The target is a FecR protein domain-containing protein from Hydrogenophaga.

Target sequence: MRALIALSLALGLSSISSLSTAQSVLPESSRIGTFKQVEGEAWVGPAASRRTASSGDGVQVSDRLTTGKAGAATITLKDGTILTMGPDTAMDLSQFAFDSTTQEGNFLLDLLQGSVRVVTGLLGKVNPELFKVKTPTSVVGVRGTDFIVETEAAR

Starting nanobody, numbered sequentially along its chain: QVQLQESGGGLVQAGGSLRLTCALSERTLSSYGLGWFRQPPGKEREFVASLGYSGRRTHYTDSVKGRFTISRDNAENTLYLQMNSLKTEDTAVYYCAAQRRGKVYSESAFDYWGQGTQVTVSS

Folding the sequences together gives this model.
């Protein structure tokens, strides 16, 4: 009795499932802003799982944005706020809400190190008390229509 | 008290270059956040460039990025603004400014100001 083993090559299932696909392309409904320009190296996403940032990429609440030692990045938020990151900068987009009909909302930026130039949009003009830049040592409110906040890293 | 003195302004054709110089009376330039501002004819004074007290972090208004460079020389106690590829809209009175180590760089945050130097760019 000779058993012929039939060679059943099942073509591999492409289990590309993958994971983190949502981190590479943001739905329009979750996007709070867009990278307008990137110079040198910049990254976006959760601190443990960052991805390279390019012009046109979206940002969302809870993203960490970083620039390299010679990097810079400009981000435009949905309320028209323009953020320009200096070199060696790390910041979290911790809170953002904006209703384009009522022009109400709030913004909290955690500047962990480096510098950011802020050109205010509607949130900073209409509700300046709800627009804040937090550093390791202070909370900075709106300081005119165009201002820069600089800090060193904690410790 | 800190005294600031700008120099290097003048008349230049569009496409040309100028270097503005700001001499500070203080010995320790690295104790200050530094900036350049300008007031175009008939307009409010506006931000041009800043240099953090570490000497590393620079910011520029969008219209001058890639054309202007802020720098300092600690040994000469001097702040510079190198202006290349000048345009007629760069015509303004240029001011240097200084603040003791602060975290915010806005016009109101600067304590010490120069008297200004005129830059005129002709077409």
């Amino acid at each position: 009795m000779r058993a012929l083993i039939a060679l059943s090559l099942a073509l591999g299932l492409s289990s590309i499932s993958s994971l983190s696909t949502a981190q590479s392309v943001l739905p329009e409904s979750s996007r709070i802003g867009t990278f307008k320009q990137v110079e040198g190296e910049a990254w976006v996403g959760p601190a443990a799982s960052r991805r390279t940032a390019s012009s046109g990429d979206g940002v969302q609440v809870s993203d960490r944005l970083t620039t390299g030692k010679a990097g810079a990045a400009t981000i435009t938020l949905k309320d028209g706020t323009i953020l320009t990151m200096g070199p060696d900068t790390a910041m979290d987009l911790s809170q953002f809400a904006f209703d384009s009909t009522t022009q109400e909302g709030n913004f909290l930026l955690d500047l962990l190190q480096g510098s950011v130039r802020v050109v205010t949009g509607l949130l900073g003009k209409v509700n300046p008390e709800l627009f804040k830049v937090k550093t390791p040592t202070s909370v900075v409110g709106v300081r005119g229509t165009d201002f820069i906040v600089e800090t060193e890293a904690a410790r | 008290q800190v005294q600031l003195q700008e120099s290097g302004g003048g008349l230049v054709q569009a496409g040309g270059s100028l270097r503005l110089t700001c001499a500070l009376s203080e010995r320790t330039l690295s104790s200050y956040g530094l900036g350049w501002f300008r007031q175009p004819p008939g307009k409010e004074r506006e931000f041009v460039a800043s240099l953090g007290y570490s000497g590393r972090r620079t910011h520029y208004t969008d219209s001058v990025k890639g054309r202007f460079t802020i720098s300092r020389d600690n040994a000469e106690n001097t702040l510079y603004l190198q202006m290349n590829s000048l345009k007629t809209e760069d015509t303004a009175v240029y001011y240097c400014a200084a603040q003791r180590r602060g975290k915010v760089y806005s016009e109101s945050a600067f304590d010490y100001w120069g008297q200004g130097t005129q830059v005129t760019v002709s077409s």

All structures and binding outcomes here are computed predictions, not measurements.

## Y105W

The predicted effect of Y105W on binding is detrimental. Tyr105, in the binder's CDR3, lies against target Ile148 and Glu150, hydrogen-bonding to Glu150 and pairing backbones with Ile148. Tryptophan is bulkier and lacks the hydroxyl, but this mutant cannot be placed reliably, so the cause is uncertain.

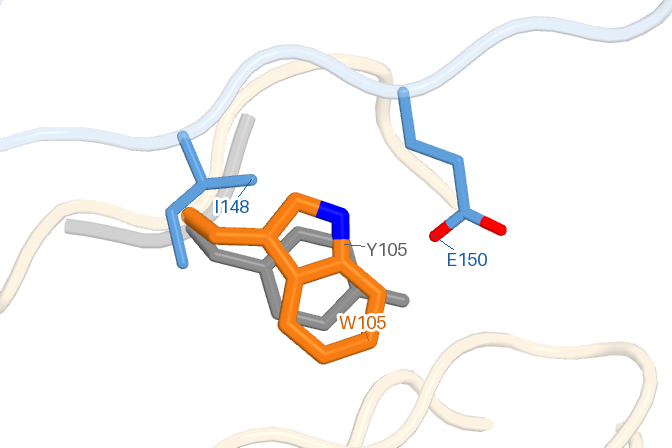
Y105W beside target Ile148 and Glu150, with the old side chain gray, the new one orange and target residues blue. In every panel, a dashed line is a polar contact in that particular model; only those that persist from model to model count as bonds in the text.

## R56H+Y105P

R56H+Y105P is predicted to weaken binding greatly, and no dependable pose emerges. CDR2's Arg56 forms a salt bridge with target Asp88, which mostly neutral histidine would struggle to keep. Proline lacks the amide hydrogen used in backbone pairing. Either change could be responsible.

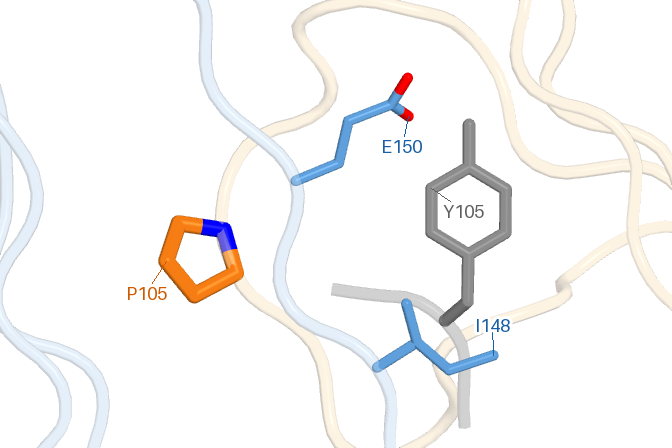
Y105P laid onto the earlier design's pose, near target Ile148 and Glu150.

## Y53A+T58I

For Y53A+T58I, the predicted verdict is a loss. Both residues sit in CDR2, Tyr53 grazing target Glu150 and Glu152, and Thr58 grazing Pro87. The mutant's placement is uncertain, and such faint contacts do not explain the result.

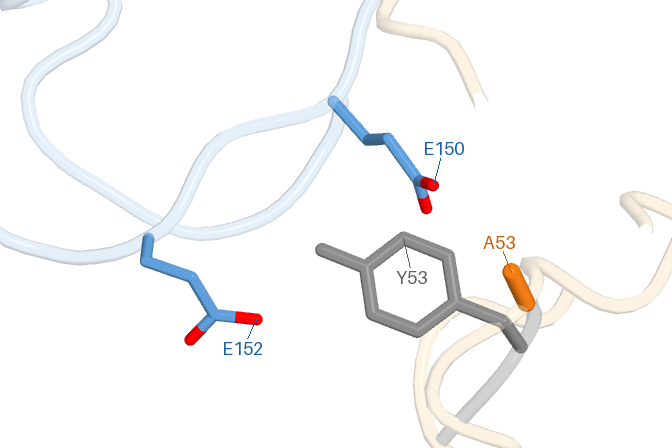
Y53A near target Glu150 and Glu152.

## R57K+T58W

R57K+T58W makes for a much better predicted binder and becomes the working design. In CDR2, Lys57 keeps arginine's salt bridge to target Glu152, gives up the one to Asp88 and adds contact with Ser115. Trp58 rests against target Ala70 and Pro87, plausibly helping because aromatic rings pair well with proline. Elsewhere, binder Lys65 hydrogen-bonds to target Thr74 and binder Val104 reaches Phe147, while binder Asp62 loses its salt bridge to Arg117. The two mutations share the credit.

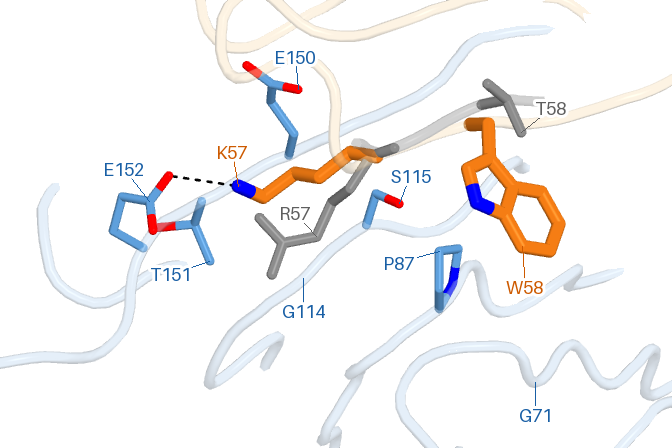
R57K+T58W among target Pro87, Gly114, Ser115, Glu150 and Glu152.

## Y105L

The predicted effect of Y105L is strongly detrimental. Leucine keeps both the backbone pairing and the side-chain contact with target Ile148 but loses touch with Glu150. A purely hydrophobic group seems a poor neighbor for that carboxylate.

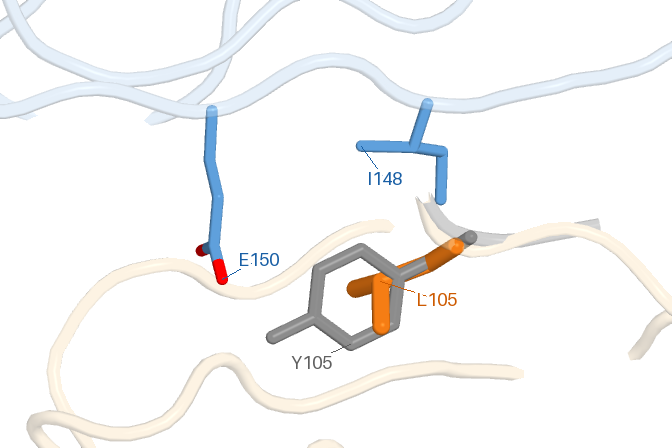
Y105L beside target Ile148 and Glu150.

## K57Q

K57Q is predicted to strengthen binding and joins the working design. Glutamine trades the salt bridge with target Glu152 for hydrogen bonds to the Ser115 side chain and the backbones of Pro87 and Ser115. Its amide can both donate and accept, which apparently suits this site better than a positive charge. The gain comes although binder Trp58 leaves target Ala70 and binder Lys65 leaves Thr74.

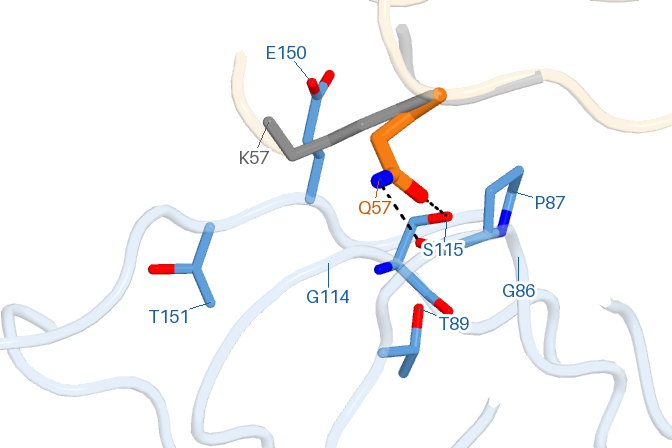
K57Q near target Pro87, Gly114, Ser115 and Glu150.

## H59Y+Y105R

For H59Y+Y105R, the predicted verdict is a large loss. Like CDR2's His59, Tyr59 hydrogen-bonds to target Ser115, and it adds bonds to the backbones of Thr84, Gly86 and Ser115. Arg105 makes a salt bridge with target Glu150. However, binder Lys103 loses its backbone pairing with Glu150, so the longer side chains may win their contacts by displacing CDR3.

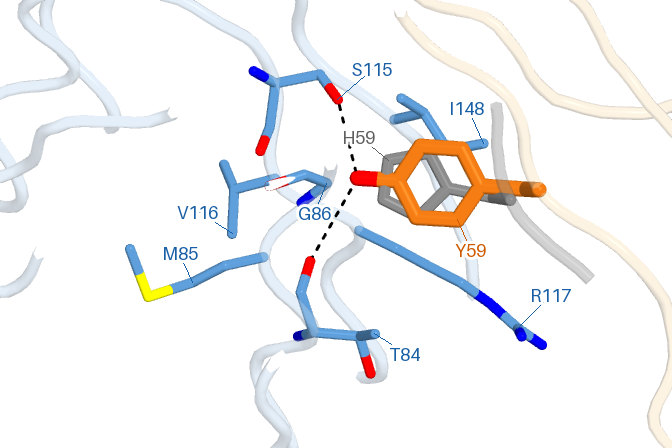
H59Y among target Thr84, Gly86, Ser115, Arg117 and Ile148.

## Y53K+Q57E

Y53K+Q57E makes for an essentially unchanged predicted binder and is not kept. Lys53 only brushes target Glu150, where tyrosine now makes firmer contact, and binder Val104 leaves Phe147. Glu57 loses glutamine's bonds to the target backbone but retains the Ser115 side-chain bond, which may be the more important one.

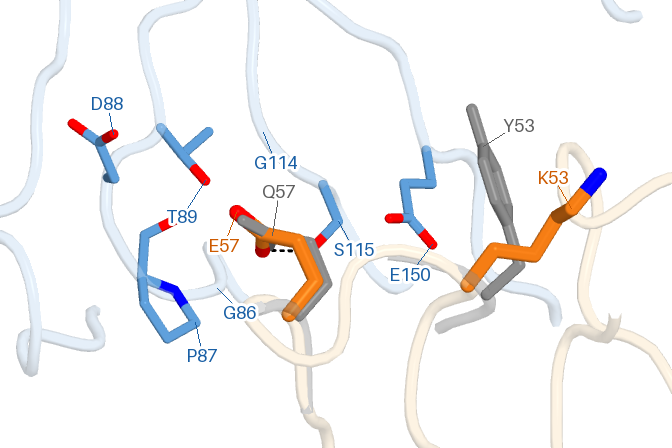
Q57E and Y53K near target Pro87, Ser115 and Glu150.

## Y53D+H59Y+K103H

The predicted effect of Y53D+H59Y+K103H is strongly detrimental, and the pose is unreliable. Aspartate at 53 could repel target Glu150, and histidine replaces the lysine whose backbone pairs with that residue. Tyr59 again appears in a poor mutant, though it is never tested alone.

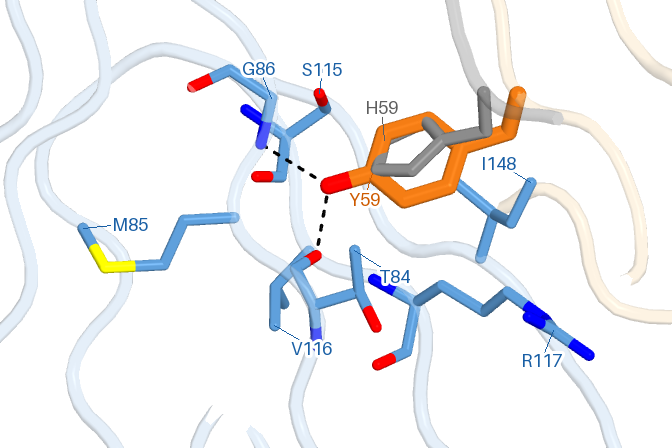
H59Y near target Thr84, Ser115, Arg117 and Ile148.

## V104S

V104S is predicted to weaken binding. CDR3's valine nestles against target Val140, Arg143 and Phe147, whereas serine touches Val149 instead. Binder Lys103 also loses its backbone pairing with target Glu150, and new bonds from binder Tyr53 and Ser54 to Glu150 do not compensate. Valine probably anchors the loop in a largely hydrophobic patch.

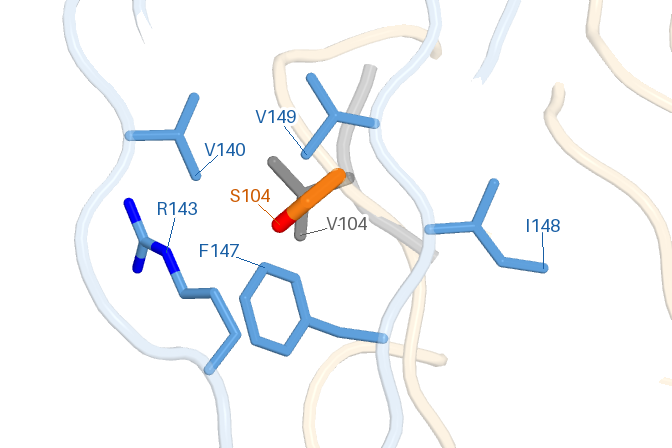
V104S near target Val140, Arg143, Phe147 and Val149.

## Q57L

For Q57L, the predicted verdict is a large loss. Leucine still touches target Gly114 and Glu150 but cannot make glutamine's hydrogen bonds to Pro87 and Ser115. Binder Trp58 gains contact with target Ala70 and Ala72, yet position 57 appears to need polar chemistry.

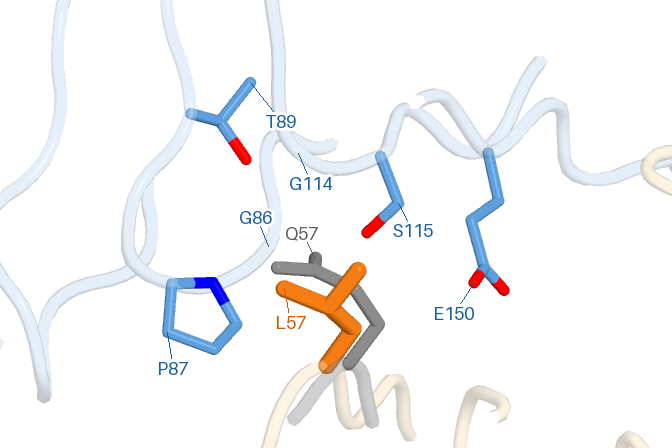
Q57L near target Pro87, Gly114, Ser115 and Glu150.

## G33A+Q57R

G33A+Q57R makes for a much worse predicted binder. Position 33, in CDR1, has no lasting target contact before or after. Arg57 forms salt bridges with target Asp88, Glu150 and Glu152 but loses the bonds to Ser115. Exposed charge pairs may be a poor exchange for those bonds, although Ala33 could also disturb the binder's loops.

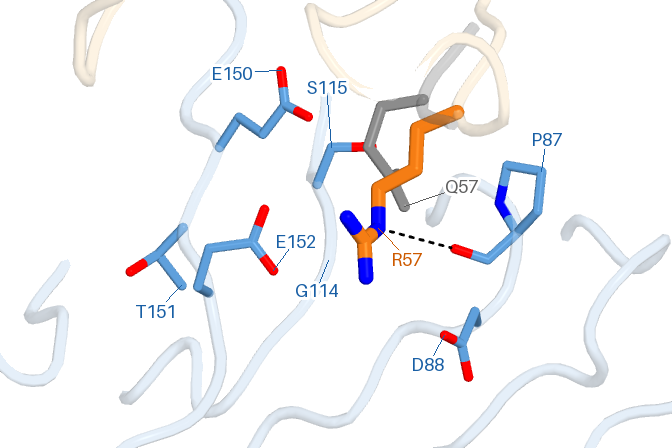
Q57R near target Asp88, Ser115, Glu150 and Glu152.

## S106N

The predicted effect of S106N is about neutral, so Ser106 stays in CDR3. Asparagine keeps the contact with target Phe147 and adds a hydrogen bond to the Arg143 backbone. That bond may merely replace one made with water.

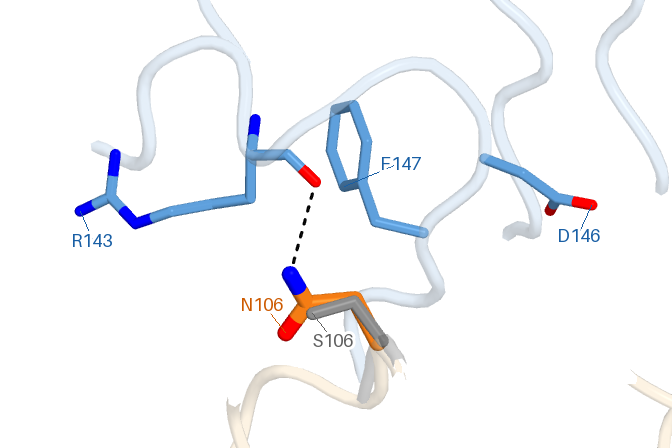
S106N beside target Arg143 and Phe147.

## Q57W+S106R

Q57W+S106R is predicted to weaken binding greatly. Trp57 spreads out to target Thr151 and Glu152 but forfeits glutamine's hydrogen bonds. Arg106 keeps contact with target Phe147 while bringing its positive charge close to Arg143. Lost bonds and repulsion are both plausible causes.

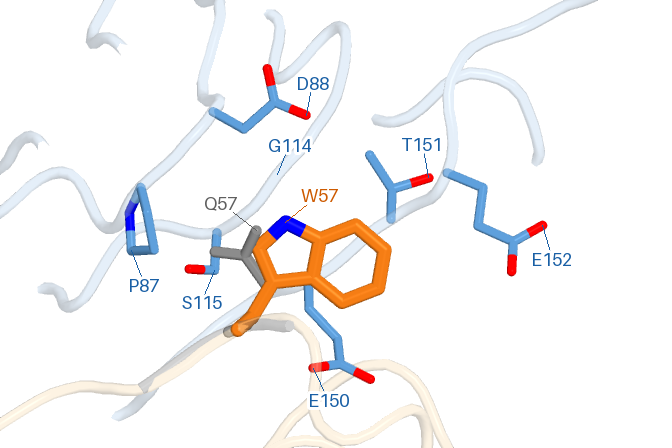
Q57W near target Gly114, Ser115, Glu150, Thr151 and Glu152.

## Y105F

For Y105F, the predicted verdict is a loss. Removing only the hydroxyl preserves the interactions with target Ile148 but ends those with Glu150. If a ring occupies this position, it seems to benefit from a polar tip that can engage the carboxylate.

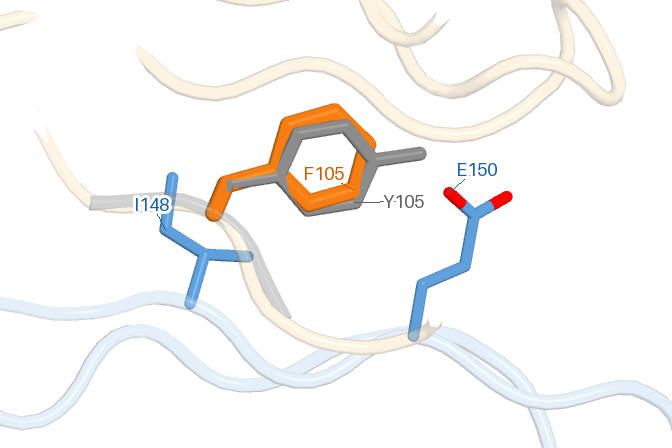
Y105F beside target Ile148 and Glu150.

## W58L

W58L makes for a worse predicted binder. Leucine only skims target Pro87, and a restored salt bridge from binder Arg56 to target Asp88 does not make up the difference. This single mutation supports the idea that tryptophan's broad ring is useful against the proline.

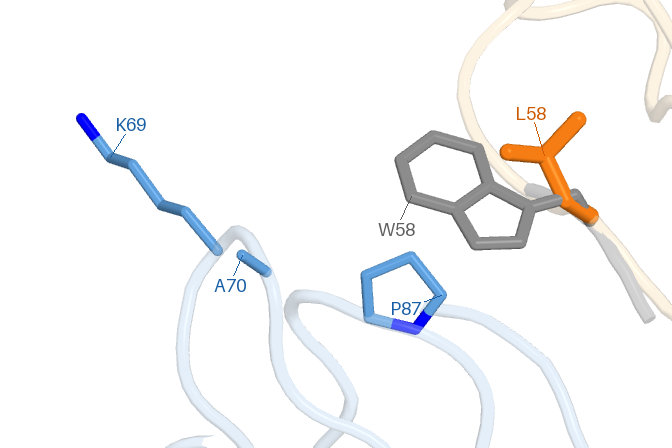
W58L near target Ala70 and Pro87.

## G102S+K103N+Y105S

The predicted effect of G102S+K103N+Y105S is favorable, and these CDR3 mutations join the working design. Ser102, like glycine, makes no persistent target contact. Asn103 keeps the backbone pairing with target Glu150, and Ser105 keeps the pairing with Ile148. Tyrosine's side-chain contacts disappear, as does the contact between binder Val104 and target Phe147.

The contacts therefore do not explain the gain, and no single mutation can claim it. Perhaps the new residues together favor the loop's bound shape. In this setting, at least, tyrosine's bond to Glu150 is dispensable.

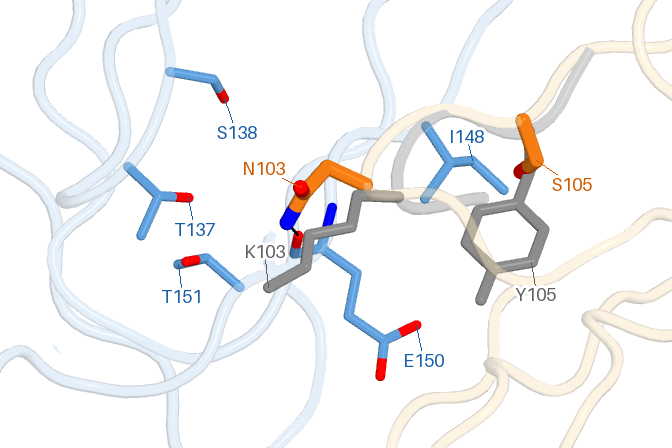
K103N and Y105S near target Ile148, Glu150 and Thr151.

## What the predictions favor

The best design carries R57Q+T58W+G102S+K103N+Y105S. It has a confidently modelled interface and is predicted to bind far better than the starting nanobody.

Final sequence: QVQLQESGGGLVQAGGSLRLTCALSERTLSSYGLGWFRQPPGKEREFVASLGYSGRQWHYTDSVKGRFTISRDNAENTLYLQMNSLKTEDTAVYYCAAQRRSNVSSESAFDYWGQGTQVTVSS

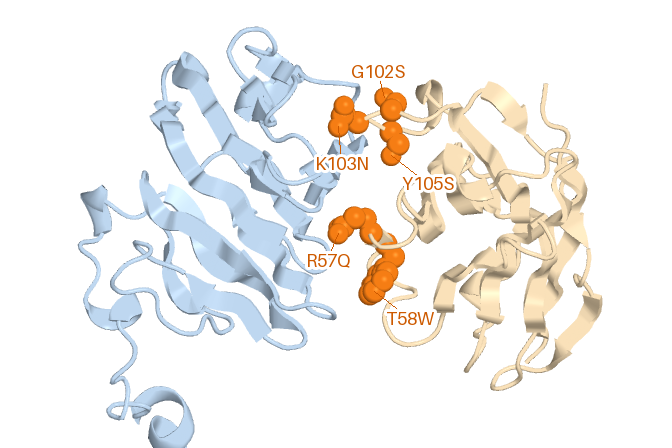
The final complex, with the target pale blue, the binder pale orange and side chains that differ from the start as orange spheres.

In CDR2, the predictions favor a polar side chain at 57, preferably glutamine, that hydrogen-bonds to target Ser115, and tryptophan at 58 against Pro87. His59 is retained against the target strand from Ser115 to Arg117, and framework Phe47 and Tyr60 meet Arg117.

In CDR3, they favor backbone pairing from 103 to target Glu150 and from 105 to Ile148, with hydrophobic Val104 against Val140 and Arg143. Position 105 does best with tyrosine, or with serine alongside Ser102 and Asn103. At 106, a small polar residue suits target Phe147.

The predictions argue against leucine at 57, 58 or 105, phenylalanine or tryptophan at 105, and serine at 104. Arginine at 57, 105 or 106, tryptophan at 57, tyrosine at 59 and proline at 105 are also suspect, though they were introduced only in combinations. Extra salt bridges are no reliable gain on this target, especially when the Ser115 hydrogen bond or the CDR3 backbone pairing is lost.